# Nanobody design against a DUF218 protein from Cruoricaptor ignavus

The target was a DUF218 domain-containing protein from Cruoricaptor ignavus, possibly a single domain of it. Its site was a mostly helical surface with exposed hydrophobic side chains and charged neighbors.

Target sequence: MKNFILKSALFALLIFATLNCRGGIPDEQSETDKETLIILGFPANADGTPSVLMKYRLDKALKIYNPEKTVAIITTGGAVQNKFEEAVVMKNYLVQKGIPAEKIFAETSAKSTFGNAHYSSKIIKKKNLPNPVIVTSEEHRERAAWTFSLFLENFRMAN

Starting nanobody: QVQLVESGGGLVQAGGSLRLSCAASGYTSSIVMMGWFRQAPGKEREGVAAMDLIDGITLYADSVKGRFTISRDKGKNTVYLQMDSLKPEDTATYYCAAVLRPNPNSPARQWGQGTQVTVSS

Predicted structure:
């Protein structure tokens, strides 16, 4: 039986390994370690508290957050399913967890994944923010990656 | 390894319609999403519409919802942008973009050369 999927997985693994091993080749730019988090919105609960899936995305971002590396956070999502602006609910949660409010930009115009990518990429470009990292839930990850690829040349998806 | 050629632009009066086409050639099996962007003079390029070629889901910028429709020809790697109820603010160069599966020998995103749409009042 021909295992085309296994060959494709091996090539993907080799590409990731060489990218990870590029850390063995010195990067002369000191700013290559700085990151910007982009956290994709999800509806809040009807009472305005973070929903279970919103908290999963936020807590994933908190695990990645490093005060020395993370120069900015974009929370993105408007009021879609209820009156609560998703990006604002997410920002308030992060501030409550100790992240300085001045690092967090709440993007509230987006009403879809397309809007998330469009409006957050404009913030990235206007503020010259480095190395975007897209934070979302597992079931949304692949679609988010494809959508953001239309707007950003360089980014990674959070694990 | 993927080339994108836009066509269908032109001059149209406000309220009119145009249909843009984007034909993809080369290693088209690597394309996972196609979309339309536009750029007016002195402005940044902005997203207009996109289609996920795997599941057929479409996405639109708020400024064009209800007026523009993205579609595809499944037998050919061609996407279309039907533009109805055109406004002067829709005047721009329209670019097709394709998102490719990762490949170390080519960029993940490919652009066409653009087609001009001019909407006169």
């Amino acid at each position: 039986m021909k295992n085309f999927i296994l060959k494709s997985a091996l090539f993907a693994l080799l590409i990731f390994a060489t990218l990870n091993c590029r850390g063995g080749i010195p990067d002369e730019q000191s700013e290559t370690d700085k990151e910007t988090l982009i956290i994709l919105g999800f509806p809040a609960n009807a009472d305005g508290t973070p929903s279970v899936l919103m908290k999963y995305r936020l807590d994933k971002a908190l695990k990645i957050y490093n005060p020395e590396k993370t120069v900015a956070i974009i929370t993105t999502g408007g009021a879609v399913q209820n009156k609560f602006e998703e990006a604002v609910v997410m920002k308030n949660y992060l501030v409550q967890k100790g992240i300085p409010a001045e690092k967090i930009f709440a993007e509230t115009s987006a009403k879809s994944t397309f809007g998330n990518a469009h409006y957050s990429s404009k913030i990235i470009k206007k503020k010259n923010l480095p190395n975007p990292v897209i934070v979302t839930s597992e079931e949304h990850r692949e679609r988010a990656a494809w959508t953001f690829s239309l707007f950003l040349e360089n980014f990674r998806m959070a694990n | 390894q993927v080339q994108l050629v836009e066509s269908g632009g032109g001059l149209v009066q406000a309220g009119g319609s145009l249909r843009l086409s984007c034909a993809a050639s080369g290693y088209t099996s690597s394309i996972v999403m196609m979309g339309w962007f536009r750029q007016a003079p002195g402005k940044e390029r902005e997203g207009v519409a996109a289609m996920d070629l795997i599941d057929g889901i479409t996405l639109y910028a708020d400024s064009v919802k209800g007026r523009f429709t993205i579609s595809r020809d499944k037998g050919k790697n061609t996407v279309y942008l039907q533009m109805d109820s055109l406004k002067p603010e829709d005047t721009a160069t329209y670019y097709c973009a394709a998102v490719l599966r990762p490949n170390p020998n080519s960029p993940a995103r490919q652009w066409g050369q653009g087609t001009q749409v001019t909407v006169s009042s």

Residues were numbered sequentially along each chain, not by an antibody scheme. All structures and binding changes were computed rather than measured, reflecting a computational prediction of each variant's interface.

Initially, binder Val32, Met33, Phe37 and Val99 covered a patch around target Trp146 and Leu150, while binder Ala50 and Leu59 lay against target Phe114. Binder Asp52 and Asp55 paired with target Arg143, and binder Arg109 with target Glu153.

## Step 1: valine 32 to aspartate, aspartate 52 to threonine, arginine 109 to tyrosine

The calculation strongly disfavored these mutations. No reliable pose emerged, so the new contacts were unknown. The combination removed two salt-bridging side chains and put a charge where valine had touched target Trp146, any of which could have hurt.

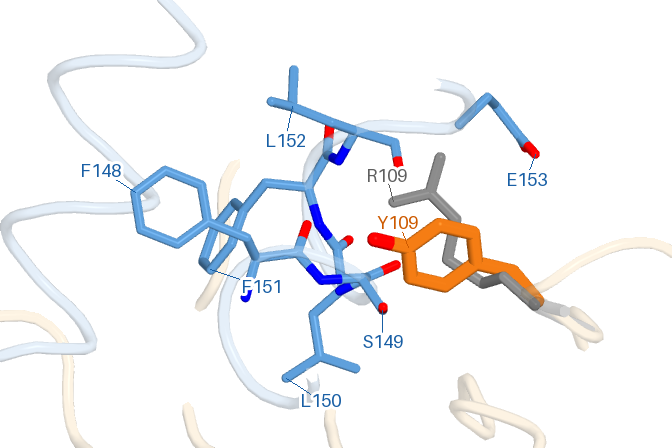
Arginine 109 (gray) to tyrosine (orange), overlaid on the earlier pose, with target Ser149, Leu150 and Glu153 among the residues in blue. Only one of the repeated predictions is pictured each time, with dashes for its possible hydrogen bonds; a bond that most other predictions lack is treated as absent in the text.

## Step 2: arginine 109 to tyrosine

Alone, this mutation also came out far behind in the prediction, again without a dependable pose. Arg109, in CDR3, had hydrogen-bonded to the backbone of target Ser149 and Leu150, rested against Leu150 and paired with Glu153. A neutral, rigid ring probably could not fill all those roles.

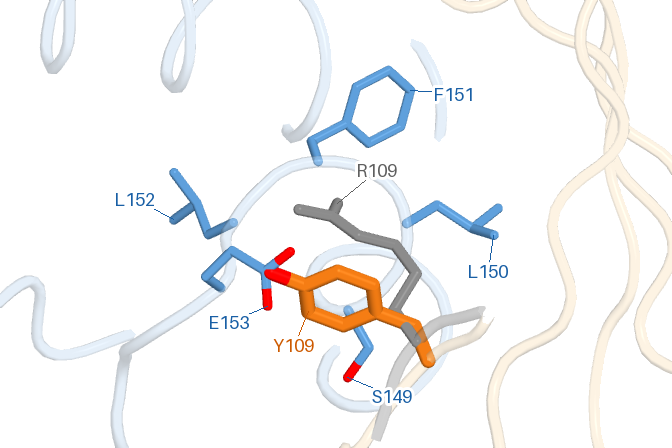
Arginine 109 to tyrosine, overlaid on the earlier pose beside target Ser149, Leu150 and Glu153.

## Step 3: aspartate 55 to lysine

This CDR2 charge reversal was predicted to improve binding and became the working design. The salt bridge to target Arg143 disappeared, and lysine found no lasting partner. However, the pose shifted and binder Asn105 gained a hydrogen bond to target Arg141, so the benefit may have been indirect.

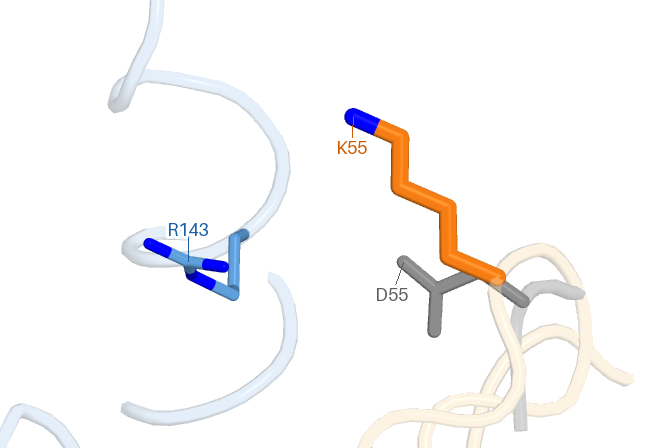
Aspartate 55 to lysine, with target Arg143.

## Step 4: methionine 33 to isoleucine

The mutation was expected to reduce affinity sharply, and the binder could not be placed with confidence. Met33, in CDR1, had touched target Trp146, Thr147 and Leu150. Isoleucine is also hydrophobic but is shorter and branches near the backbone, suggesting that reach and flexibility mattered.

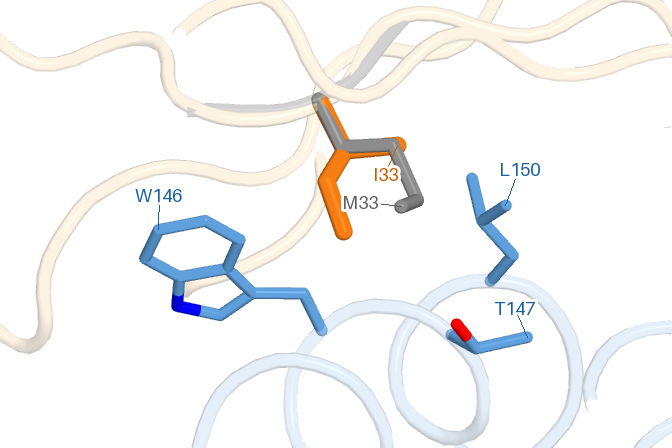
Methionine 33 to isoleucine, overlaid on the earlier pose beside target Trp146, Thr147 and Leu150.

## Step 5: aspartate 52 to tyrosine, lysine 55 to aspartate, leucine 100 to threonine

This combination came out far ahead in the prediction, and all three mutations were carried forward. Binder Asp52 had by then touched only target Trp146, whereas tyrosine lay against both Arg143 and Trp146 and hydrogen-bonded to Thr147. The restored Asp55 paired again with target Arg143, and binder position 100 made no persistent contact before or after. Tyrosine's ring and hydroxyl offered a plausible explanation, although this step did not isolate them.

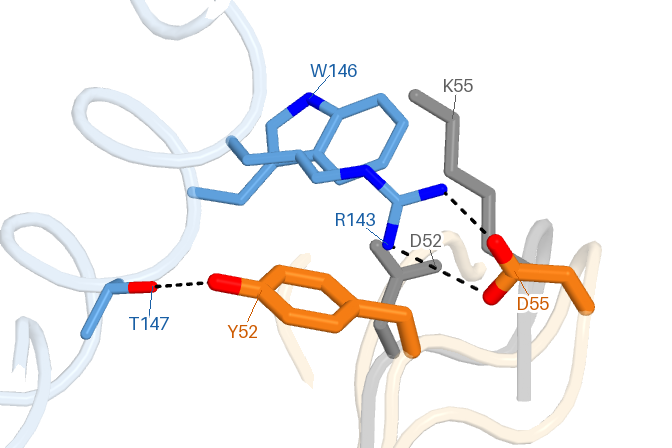
Aspartate 52 to tyrosine and lysine 55 to aspartate, with target Arg143, Trp146 and Thr147.

## Step 6: tyrosine 52 to arginine

Arginine was predicted to impair binding severely. It stayed against target Trp146 and paired with Glu142, but lost tyrosine's contacts with Arg143 and Thr147. Binder Val32 and Met33 also lost contact with target Trp146 and Thr147, respectively. The new salt bridge apparently could not compensate.

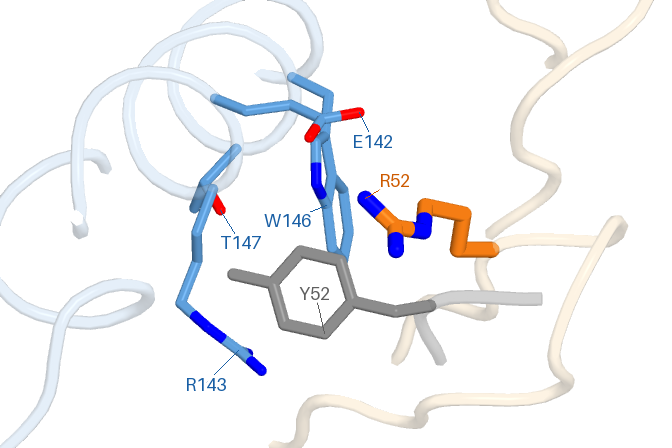
Tyrosine 52 to arginine, with target Glu142, Arg143, Trp146 and Thr147.

## Step 7: tyrosine 52 to isoleucine

Isoleucine was heavily disfavored by the calculation. It preserved packing against target Arg143 and Trp146 but could not hydrogen-bond to Thr147, and a salt bridge between binder Glu44 and target Lys125 also disappeared. Hydrophobic contact alone seemed insufficient at this CDR2 position.

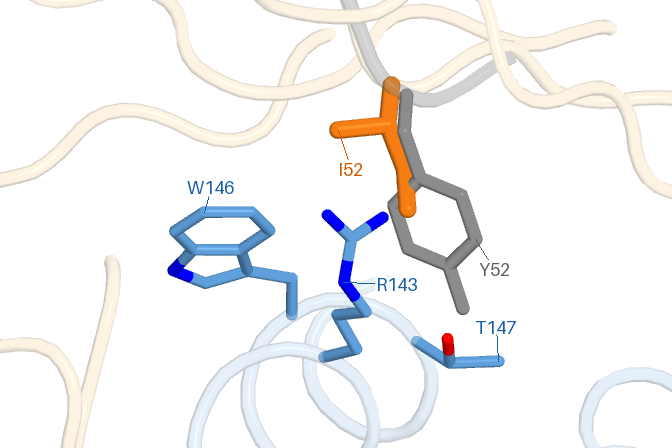
Tyrosine 52 to isoleucine, with target Arg143, Trp146 and Thr147.

## Step 8: alanine 108 to lysine

Predicted binding was essentially unchanged, and the mutation was not kept. Neither residue at this CDR3 position engaged the target steadily. Binder Arg101 gained a salt bridge to target Glu142 while binder Glu44 lost its hold on target Lys125, perhaps an even trade.

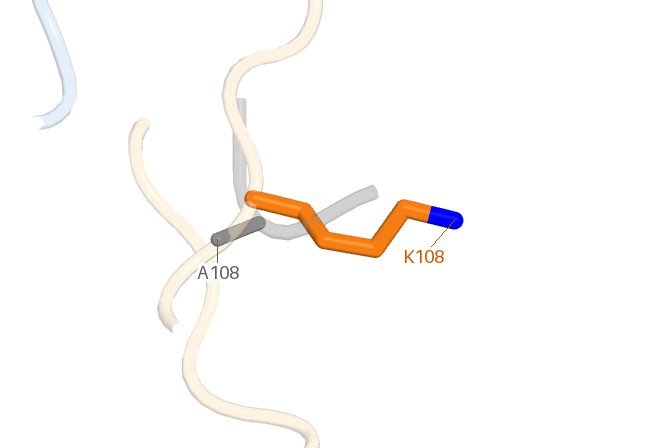
Alanine 108 to lysine, with no target residue near enough to draw.

## Step 9: isoleucine 57 to glutamate

This CDR2 mutation came out level in the prediction and was not adopted. Isoleucine had only grazed target Arg143, whereas glutamate formed a salt bridge with it. Binder Glu44 meanwhile parted from target Lys125, which may have canceled any gain.

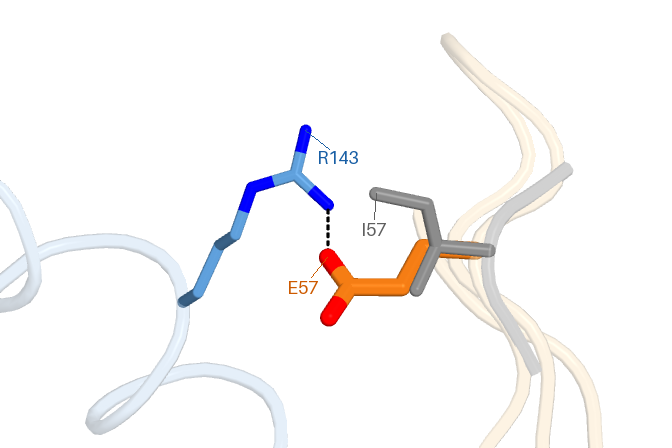
Isoleucine 57 to glutamate, with target Arg143.

## Step 10: alanine 50 to glycine, tyrosine 52 to phenylalanine, leucine 59 to phenylalanine

Together, these CDR2 mutations were expected to reduce affinity greatly. Phe52 kept the packing against target Arg143 and Trp146 but lacked the hydroxyl that had bonded to Thr147. Gly50 gave up most of alanine's contact with target Phe114, which Phe59 touched as leucine had. The missing hydroxyl was a likely contributor, though its effect could not be separated.

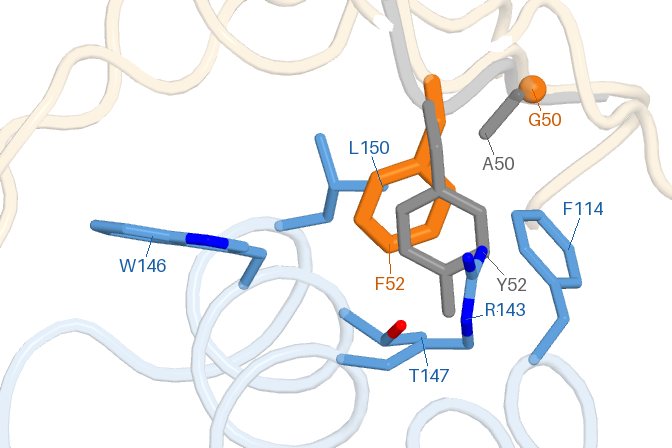
Tyrosine 52 to phenylalanine and alanine 50 to glycine, with target Phe114, Arg143, Trp146 and Thr147.

## Step 11: valine 32 to isoleucine, tyrosine 52 to threonine, isoleucine 54 to valine

The prediction put this variant far behind the working design. Ile32 preserved valine's contact with target Trp146, while Val54 lost a marginal one with target Arg143. Thr52 reached only target Trp146, suggesting that a hydroxyl on so short a side chain could not replace tyrosine's.

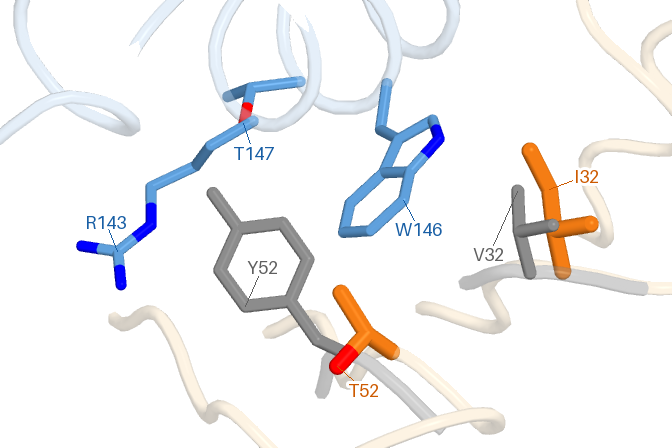
Tyrosine 52 to threonine and valine 32 to isoleucine, with target Arg143, Trp146 and Thr147.

## Step 12: isoleucine 54 to glycine

The calculation neither favored nor disfavored glycine, and isoleucine stayed. Its glancing contact with target Arg143 vanished in the variant, as did the salt bridge from binder Glu44 to target Lys125. Neither appeared essential, making Val54 an unlikely cause of the previous step's decline.

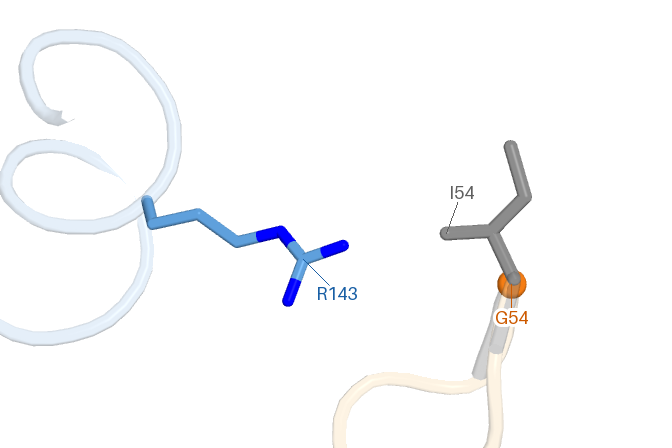
Isoleucine 54 to glycine, with target Arg143.

## Step 13: tyrosine 52 to aspartate, aspartate 55 to asparagine, isoleucine 57 to methionine

These mutations were predicted to impair binding greatly. Asp52 and Asn55 made no stable contacts, so tyrosine's packing and hydrogen bond were lost along with the salt bridge to target Arg143. Met57 met that arginine more fully than isoleucine had, apparently too little to offset the losses.

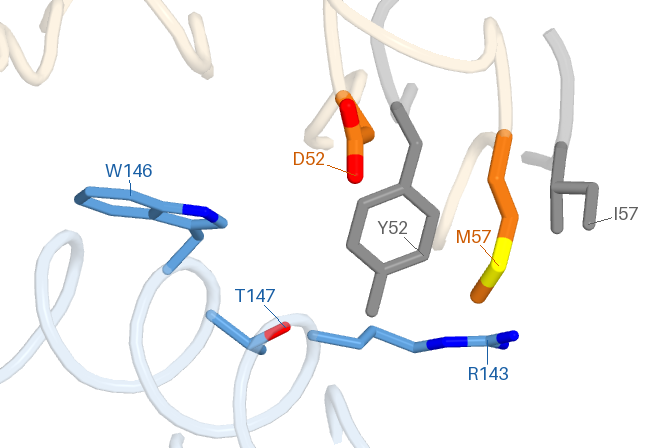
Tyrosine 52 to aspartate and isoleucine 57 to methionine, with target Arg143, Trp146 and Thr147.

## Step 14: tyrosine 52 to glutamine

Glutamine fell far behind in the prediction. Although able to form hydrogen bonds, it made none to target Thr147 and touched only Trp146. Binder Asp55 and Glu44 also lost their salt bridges, hinting that the tyrosine ring helped position the wider interface.

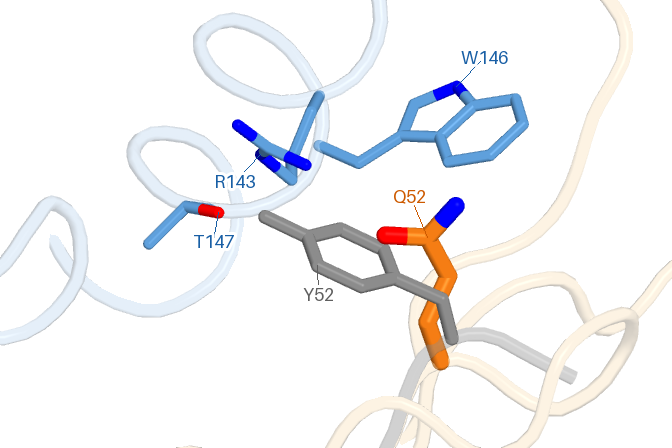
Tyrosine 52 to glutamine, with target Arg143, Trp146 and Thr147.

## Step 15: valine 32 to methionine, tyrosine 52 to aspartate, valine 99 to arginine

This set was strongly disfavored by the calculation and gave no trustworthy pose. Both valines had touched target Trp146, and Val99 in CDR3 had also met target Ser149 and Leu150. Larger side chains, one charged, may have fitted poorly there, but losing Tyr52 could have been enough.

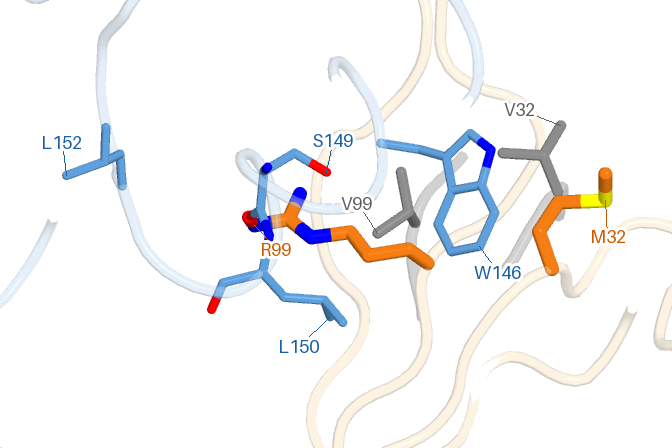
Valine 99 to arginine and valine 32 to methionine, with target Trp146, Ser149 and Leu150.

## Step 16: leucine 59 to proline

Proline was expected to enhance affinity and entered the working design. Like leucine, it lay against target Phe114. Binder framework residue Asp62 gained a hydrogen bond to target Tyr119, while binder Tyr52 lost contact with target Trp146. Proline's compact ring restricts the backbone and may have seated this end of CDR2 more favorably.

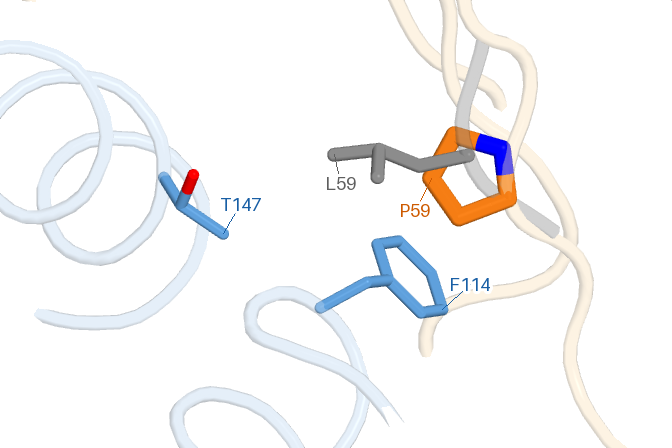
Leucine 59 to proline, with target Phe114 and Thr147.

## Step 17: serine 29 to aspartate, proline 59 to leucine, proline 107 to tyrosine

The variant came out behind in the prediction and was dropped. Tyr107 added packing against target Ala145 and Trp146, binder Arg101 paired with target Glu142, and position 29 remained unengaged. Leu59 still touched target Phe114, but the bond from binder Asp62 to target Tyr119 was lost. Undoing the previous step may have outweighed the added contacts.

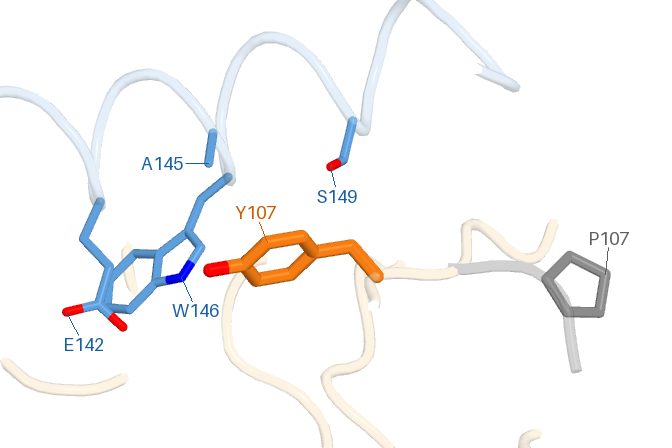
Proline 107 to tyrosine, with the old binder overlaid on the new pose beside target Glu142, Ala145 and Trp146.

## Step 18: tyrosine 52 to arginine

With Pro59 present, arginine was again predicted to impair binding severely. It touched target Arg143, bringing two positive charges together, and lost the hydrogen bond to Thr147. Binder Asp62 also separated from target Tyr119. Repulsion may have contributed, but the missing Thr147 bond was common to both arginine variants.

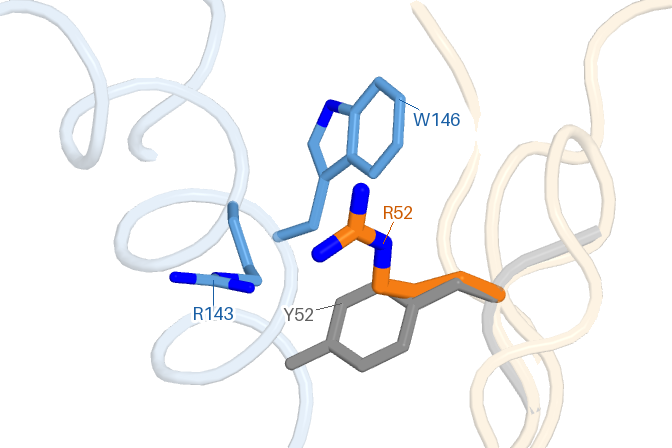
Tyrosine 52 to arginine, with the old binder overlaid on the new pose beside target Arg143 and Trp146.

## The resulting design

The best design came from step 16 and finished far ahead of the start in the prediction, with a confidently modeled interface. It carried aspartate 52 to tyrosine, leucine 59 to proline and leucine 100 to threonine, the last never tested alone.

Final nanobody: QVQLVESGGGLVQAGGSLRLSCAASGYTSSIVMMGWFRQAPGKEREGVAAMYLIDGITPYADSVKGRFTISRDKGKNTVYLQMDSLKPEDTATYYCAAVTRPNPNSPARQWGQGTQVTVSS

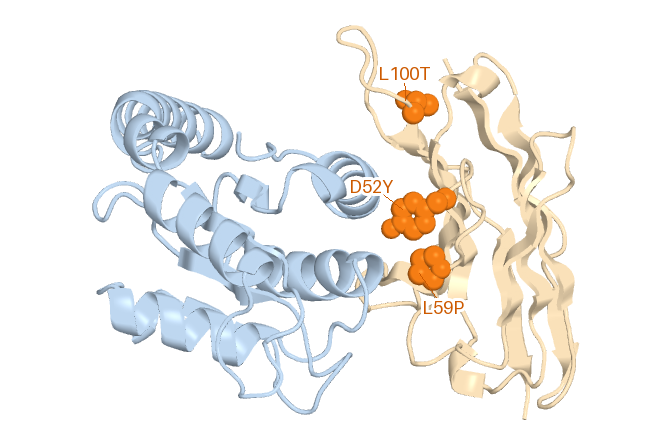
The final complex, with the target pale blue, the binder pale orange and side chains that differed from the start as orange spheres.

## What the predictions favored

The clearest preference was for tyrosine at binder position 52, lying against target Arg143 and hydrogen-bonding to Thr147. Every variant that replaced it fell far behind. The predictions also favored flexible methionine at 33 against target Trp146, Thr147 and Leu150, arginine at 109 for target Glu153 and the Leu150 backbone, and proline over leucine at 59 beside target Phe114.

Binder Val32, Phe37, Ala50 and Val99 supplied further hydrophobic contact, though none was varied alone. Binder Asp55 paired with target Arg143, but its value was uncertain because lysine had been favored before Tyr52 arrived. Binder positions 54, 57 and 108 tolerated the single mutations tried.

The calculations argued against isoleucine at 33, tyrosine at 109, and charged, aliphatic or smaller polar replacements for Tyr52. Extra salt bridges to target Glu142 or Arg143 did not by themselves signal better predicted binding, and were a poor trade for the central contacts.